The target is a tautomerase family protein from Chromobacteriaceae. The site spans two helical stretches and the loops beside them, and the binder is a helical minibinder of 65 residues. Every structure and binding outcome described here is a computational prediction, and none is a measurement.

Target sequence: MPYARISLRKGKPPQYLRALADGIHQAMVECIAVPPKDRFQVIHQHEAEEMIIDPDYGGGPRSDDFVLVTLHLGRPRTKEAKAALYARMAERLSASPGLAPADLMVMLIDGEMDNWSFSHGRQASQLPPEALRP

Starting binder: GKEEVRKAIAYLRKNRREFVKNGKSYEAMSKASYLMAAAMKLKSKELEAMVYQLMQEFYEVIAEQ

The site mixes small nonpolar residues, such as target A33, P35, P36 and A84, with charged ones, such as E30, R75, E80 and R88. The starting binder, which is the first lead, faces it with helices 2 and 3.

## Mutant 1: M55F

The binder bearing M55F is predicted to outperform the starting design. On helix 3, binder M55 rests against target E30. Phenylalanine keeps that contact and also reaches target A33, so its broad ring probably covers this patch more fully. M55F is carried forward.

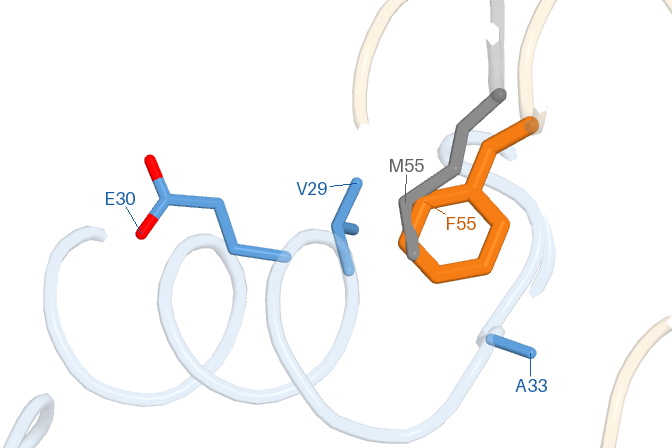
M55F beside target V29, E30 and A33, with the old side chain in gray, the new one in orange and target residues in blue. Throughout, dashed lines are the polar contacts of just the one model drawn; only those that persist from model to model count as bonds in the text.

## Mutant 2: S30D

The S30D variant's predicted affinity rises far above that of the current lead. Binder S30, on helix 2, has no steady partner, whereas aspartate forms a salt bridge with target R75 and lies against target T78. Binder Y26 loses its hydrogen bond to the backbone of target P76, and binder F55 loses touch with target E30, but the new charge pair appears to outweigh both losses. S30D joins the lead.

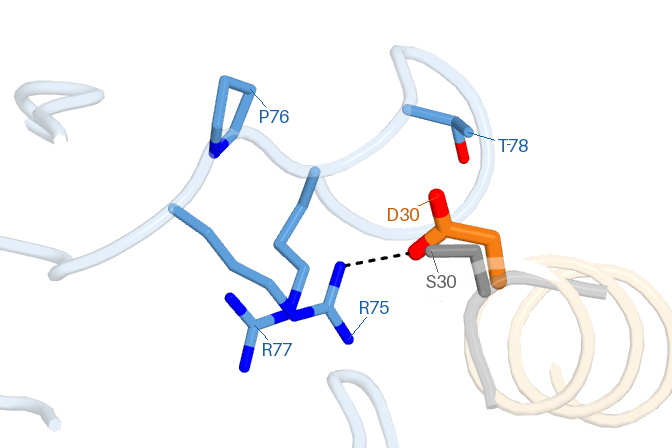
S30D with target R75, P76, R77 and T78.

## Mutant 3: A63W

Given A63W, binding is expected to be greatly diminished. Binder A63, near the end of helix 3, makes a backbone hydrogen bond to target R133. Tryptophan instead leans on target P134 and hydrogen-bonds to its backbone, while binder Y59 and I62 both lose contact with that proline. The bulky indole seems to displace better packing by its neighbors. A63 stays.

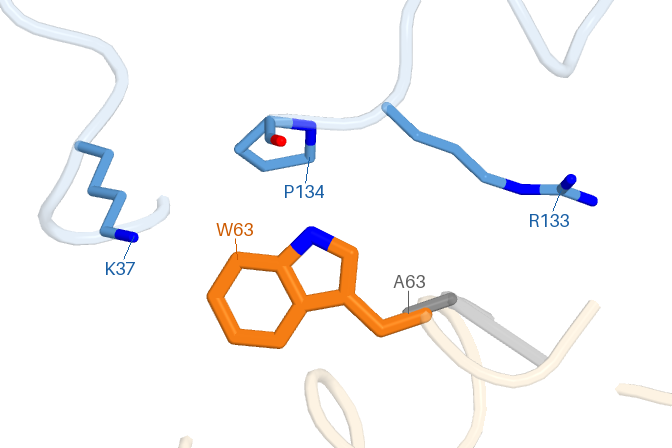
A63W with target K37, R133 and P134.

## Mutant 4: D30S and A63Q

Together, D30S and A63Q are predicted to render the binder far less potent at binding than the current lead. Serine gives up the salt bridge to target R75 and the contact with target T78. Glutamine finds no steady partner, the backbone hydrogen bonds from binder positions 63 and 65 to target R133 disappear, and binder Y59 and I62 leave target P134. Mutant 2 suggests that removing the aspartate is costly in itself; the share due to A63Q is unknown. Neither substitution is kept.

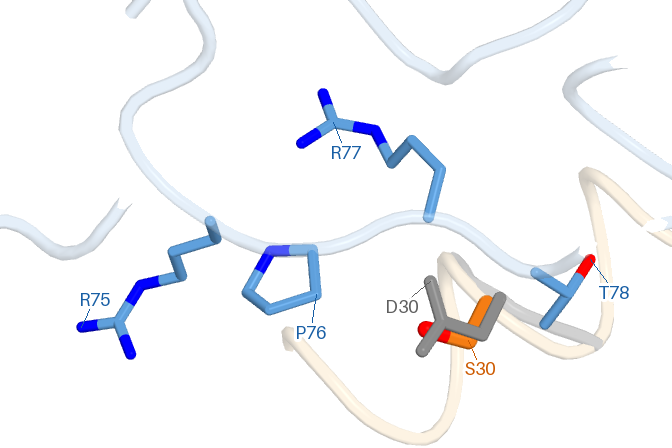
D30S with target R75, P76, R77 and T78.

## Mutant 5: M36L

In the prediction, the binder bearing M36L underperforms the current lead by a wide margin. Binder M36, on helix 2, contacts target E30, while leucine sits against target C31 and A84. Elsewhere, binder S33 gains contacts with target C31 and A81, and binder M40 trades target R88 for A87. Binder Y26 and M29 lose target R75 and A33, respectively. The shorter, branched side chain may make helix 2 settle in a less favorable position. M36 stays.

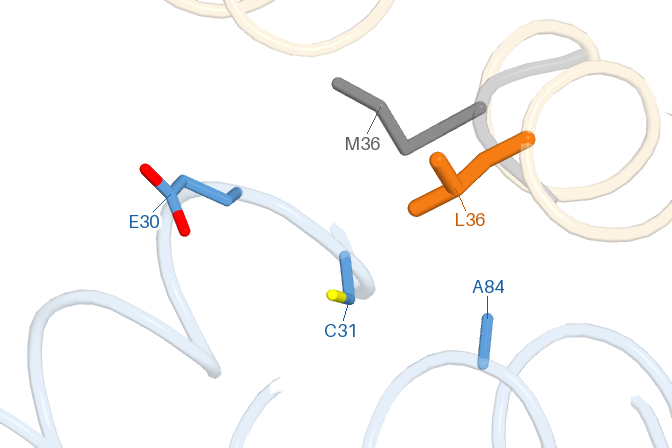
M36L with target E30, C31 and A84.

## Mutant 6: M29L and Y52L

With M29L and Y52L, the modelled affinity rises above that of the current lead. Each leucine keeps its predecessor's contact: position 29 on helix 2 with target A33, and position 52 on helix 3 with target E30. Binder F55 also regains target E30. The compact leucines may let the surrounding side chains fit more closely, though their effects cannot be separated. Both are carried forward.

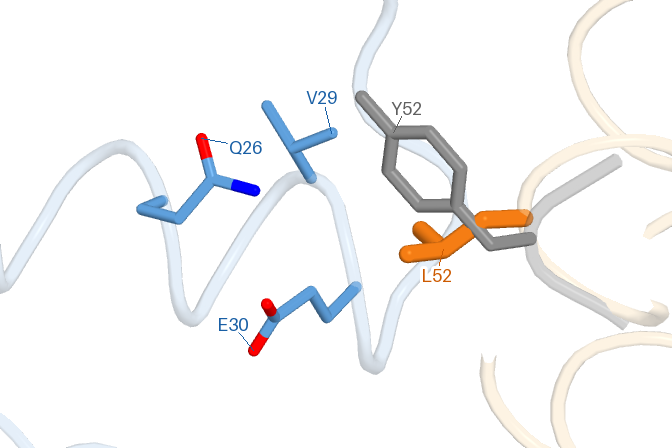
Y52L with target Q26, V29 and E30.

## Mutant 7: Y34D

Given Y34D, binding is expected to improve. Binder Y34, on helix 2, lies against target E80. Aspartate instead touches target T78 and hydrogen-bonds to it, and binder D30 renews its own contact with that threonine. A short carboxylate is a good partner for threonine, and the benefit apparently exceeds the cost of sitting near the like charge of target E80. Y34D joins the lead.

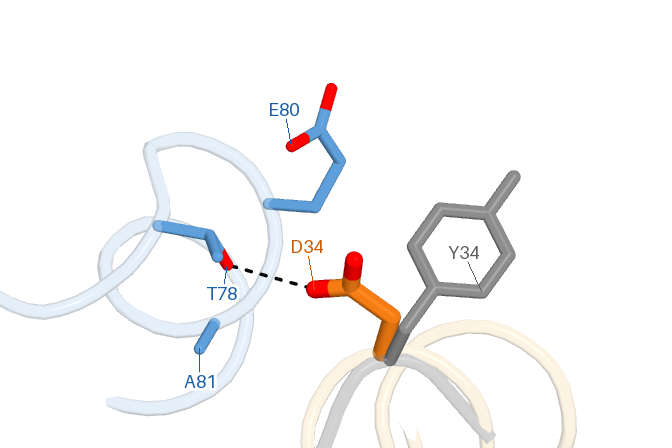
Y34D with target T78, E80 and A81.

## Mutant 8: S33E

S33E is predicted to make the binder less potent at binding than the current lead. Binder S33, on helix 2, only grazes target C31, I32, A33 and A81. Glutamate presses against target I32, A33 and R77 and forms salt bridges with target R75 and R77, while binder D30 loses target T78. The added contacts do not explain the decline. One possibility is that fitting a long, charged side chain into this space, away from water, costs more than the salt bridges return. S33 stays.

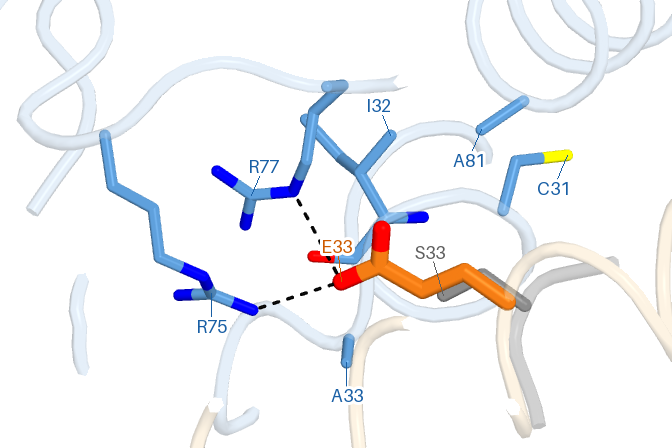
S33E with target I32, A33, R75 and R77 among the surrounding residues.

## Mutant 9: Y26F

The binder bearing Y26F is predicted to perform like the current lead. At this helix 2 position, either ring rests on target R75. The tyrosine hydroxyl seems dispensable, consistent with the earlier loss of the hydrogen bond to target P76. The lead keeps Y26.

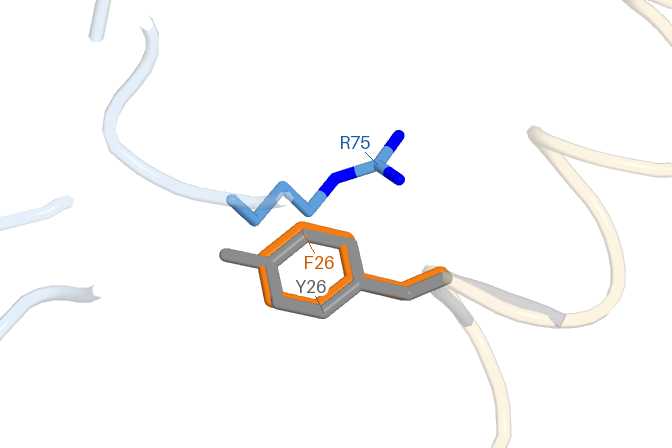
Y26F with target R75.

## Mutant 10: E48Q

The E48Q variant's computed affinity stays about level with that of the current lead. Binder E48, on helix 3, forms a salt bridge with target R88, and glutamine replaces it with a hydrogen bond. A neutral polar partner appears sufficient for this arginine. The lead keeps E48.

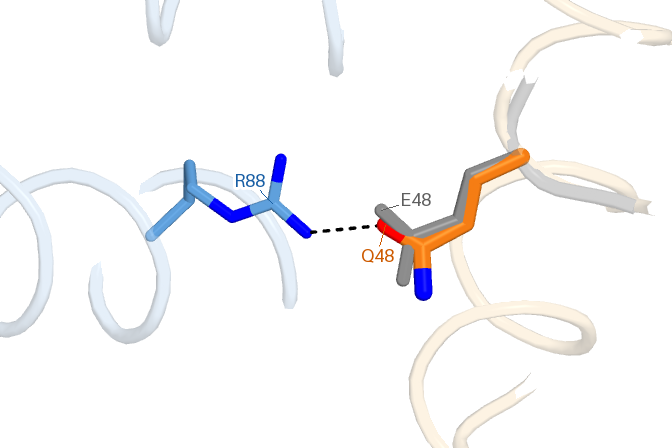
E48Q with target R88.

## Mutant 11: S33H and F55Y

Given S33H and F55Y, expected binding falls sharply. In the current lead, binder S33 lightly brushes the target and binder F55 covers target E30 and A33. The mutant cannot be placed reliably on the target, so its contacts are unknown. Histidine may crowd the interface, or the added hydroxyl may fit poorly, but neither can be singled out. Both are dropped.

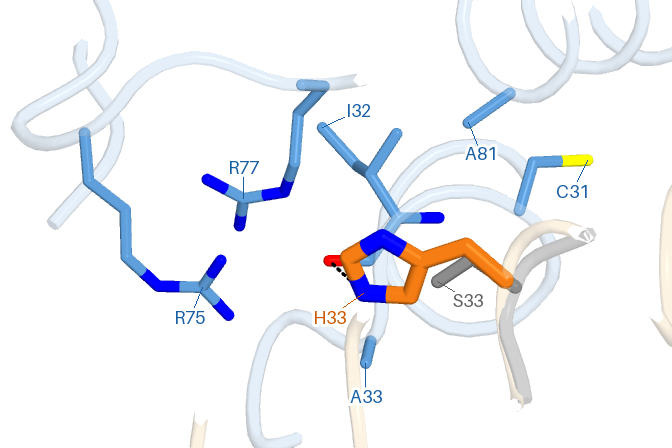
S33H with target C31, I32, A33, R75, R77 and A81.

## Mutant 12: Q56E

Q56E is predicted to leave the binder about as potent at binding as the current lead. Neither glutamine nor glutamate makes a lasting target contact from this helix 3 position, which probably explains why the added charge matters little. The lead keeps Q56.

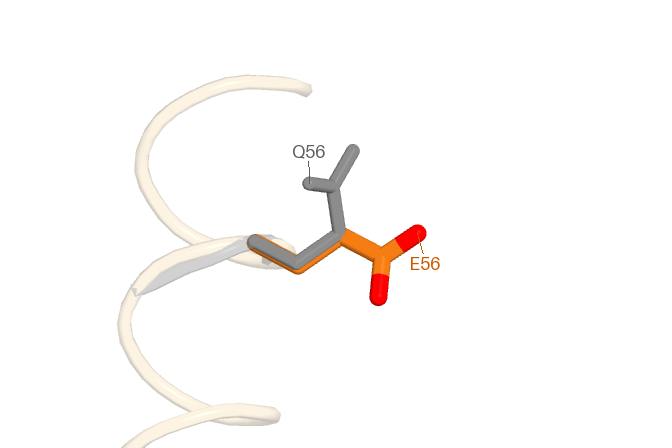
Q56E, with no target residue close enough to be drawn.

## Mutant 13: F55M

The binder bearing F55M is predicted to underperform the current lead. Methionine holds target A33 but lets go of target E30. Binder D30 gains a salt bridge with target R77 and loses target T78, binder S33 engages target I32 and the backbone of target A33, and binder A63 loses its hydrogen bond to target R133. As in mutant 1, the ring appears to suit this patch better than a flexible chain does. F55 stays.

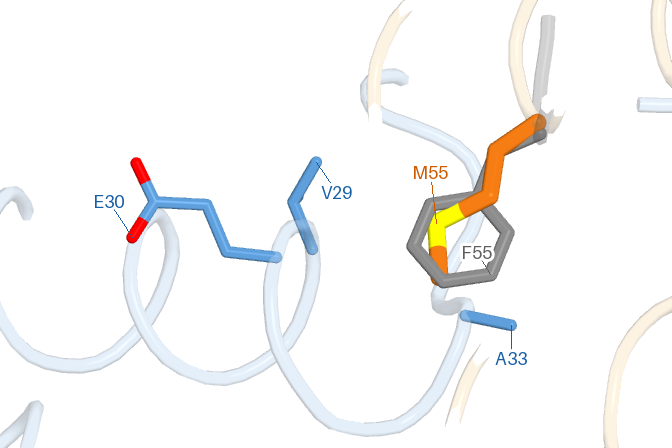
F55M with target V29, E30 and A33.

## Mutant 14: M40E and F55M

With M40E and F55M, predicted affinity sinks far below that of the current lead. In the lead, binder M40 on helix 2 lies against target A84 and R88, and binder F55 against target E30 and A33. No dependable arrangement emerges for the mutant. Because F55M alone causes a smaller decline, M40E probably adds to the damage, perhaps by putting a charge where nonpolar packing is needed. Neither is kept.

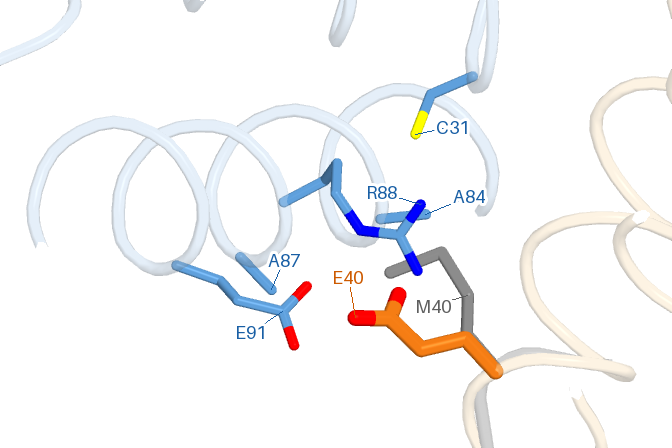
M40E, with the mutant laid onto the earlier design's pose, near target C31, A84, A87, R88 and E91.

## Mutant 15: Y26D and M40E

Given Y26D and M40E, binding is expected to be much weaker than the current lead's. The substitutions remove the ring resting on target R75 and the methionine resting on target A84 and R88. The resulting complex is too uncertain to read contacts from. M40E is shared with mutant 14, but Y26D may also contribute. A nearby arginine is apparently not enough to make an acidic residue favorable. Both are dropped.

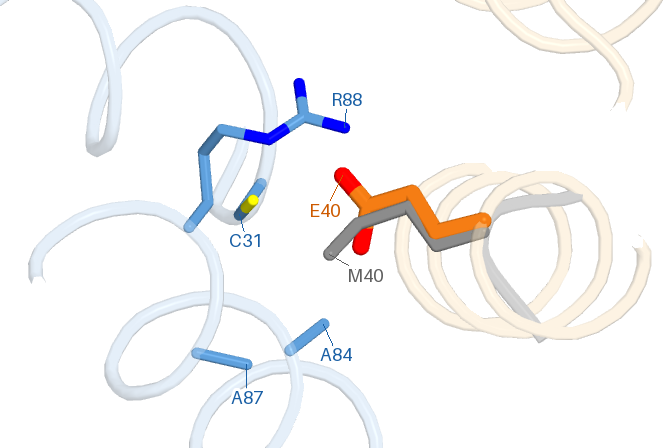
M40E in this mutant, laid onto the earlier design's pose, near target C31, A84, A87 and R88.

## Mutant 16: F55I

F55I is predicted to render the binder far less potent at binding than the current lead. Isoleucine keeps the contact with target A33 but not with target E30. Binder D30 also loses target T78, and binder A63 its hydrogen bond to target R133. Methionine incurs the same losses with a smaller penalty, perhaps because it allows compensating contacts, or because β-branched isoleucine is shorter and less suited to a helix. F55 stays.

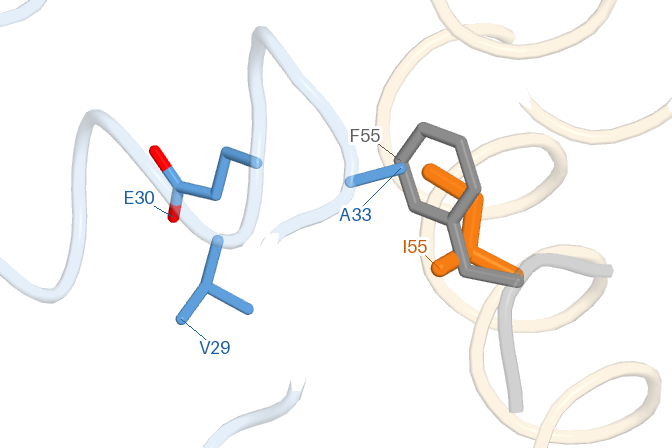
F55I with target V29, E30 and A33.

## Mutant 17: S33Y

The binder bearing S33Y falls far short of the current lead in the prediction. Serine just skims target C31, I32, A33 and A81, and with tyrosine there is no trustworthy placement on the target. Taken with S33E and the mutant containing S33H, this suggests that binder position 33 has little room for a larger side chain. S33 stays.

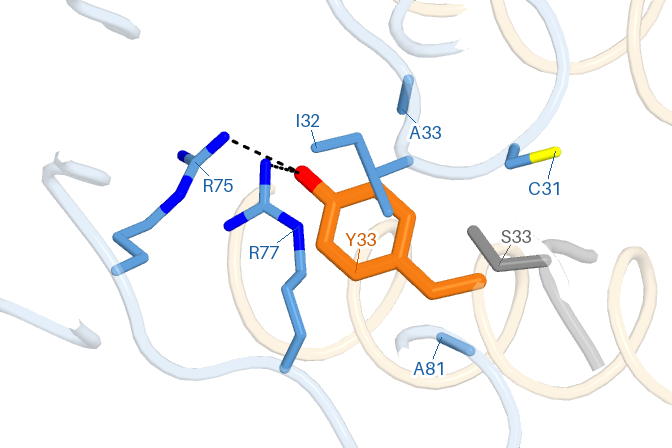
S33Y with target C31, I32, A33, R75, R77 and A81.

## Mutant 18: K24L

The K24L variant's modelled affinity stays roughly level with that of the current lead. Neither lysine nor leucine steadily touches the target from this helix 2 position, so exchanging a charge for a nonpolar group probably has little bearing on the interface. The lead keeps K24.

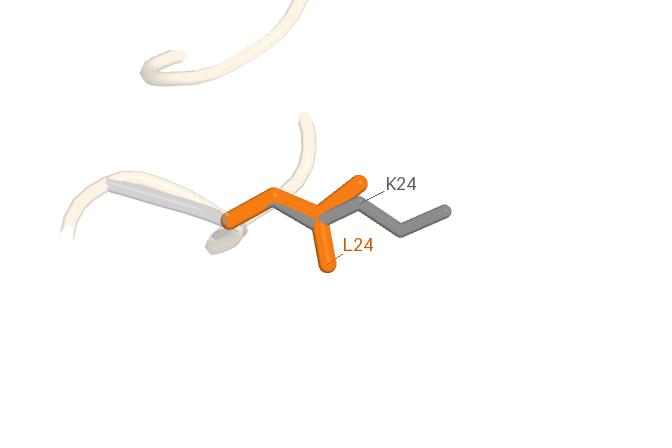
K24L, with no target residue near enough to be shown.

## The final lead

The best design overall is mutant 7, which carries M29L, S30D, Y34D, Y52L and M55F. It is predicted to bind far better than the starting design, and its interface is modelled with confidence.

Final binder: GKEEVRKAIAYLRKNRREFVKNGKSYEALDKASDLMAAAMKLKSKELEAMVLQLFQEFYEVIAEQ

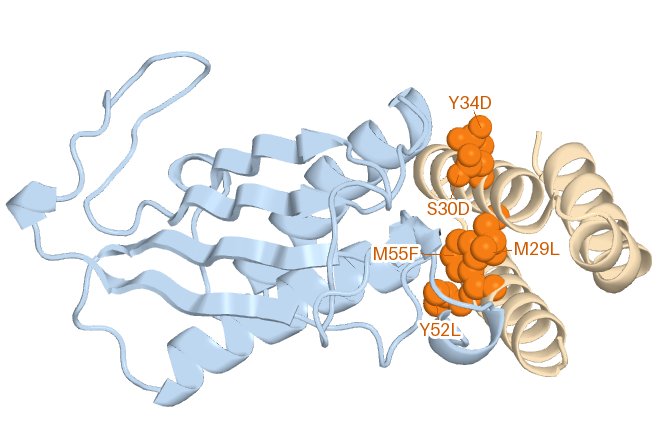
The whole final complex, with the target in pale blue, the binder in pale orange and the side chains that differ from the start as orange spheres.

## What this target wants

On binder helix 2, the predictions favor short acidic side chains facing the target loop from R75 to T78. Binder D30, which pairs with target R75, brings the largest predicted gain, and binder D34 adds a hydrogen bond to target T78. Around them, the favored residues supply packing: tyrosine or phenylalanine at binder position 26 against target R75, methionine at 36 against target E30, and methionine at 40 against target A84 and R88.

On helix 3, the predictions favor phenylalanine at 55, spanning target E30 and A33, over methionine and especially isoleucine. Leucines at binder positions 29 and 52, favored as a pair, meet the same patch. Glutamate or glutamine at 48 serves target R88. At the helix end, a small residue at 63 appears to leave binder Y59 and I62 free to rest on target P134. The substitutions tried at binder positions 24 and 56, which lack steady contacts, make little difference.

The predictions argue against larger side chains at binder position 33, tryptophan at 63, leucine at 36 and probably glutamate at 40, although the last is seen only alongside other substitutions. Extra contacts, even salt bridges, do not ensure better predicted binding when existing packing is lost along the way.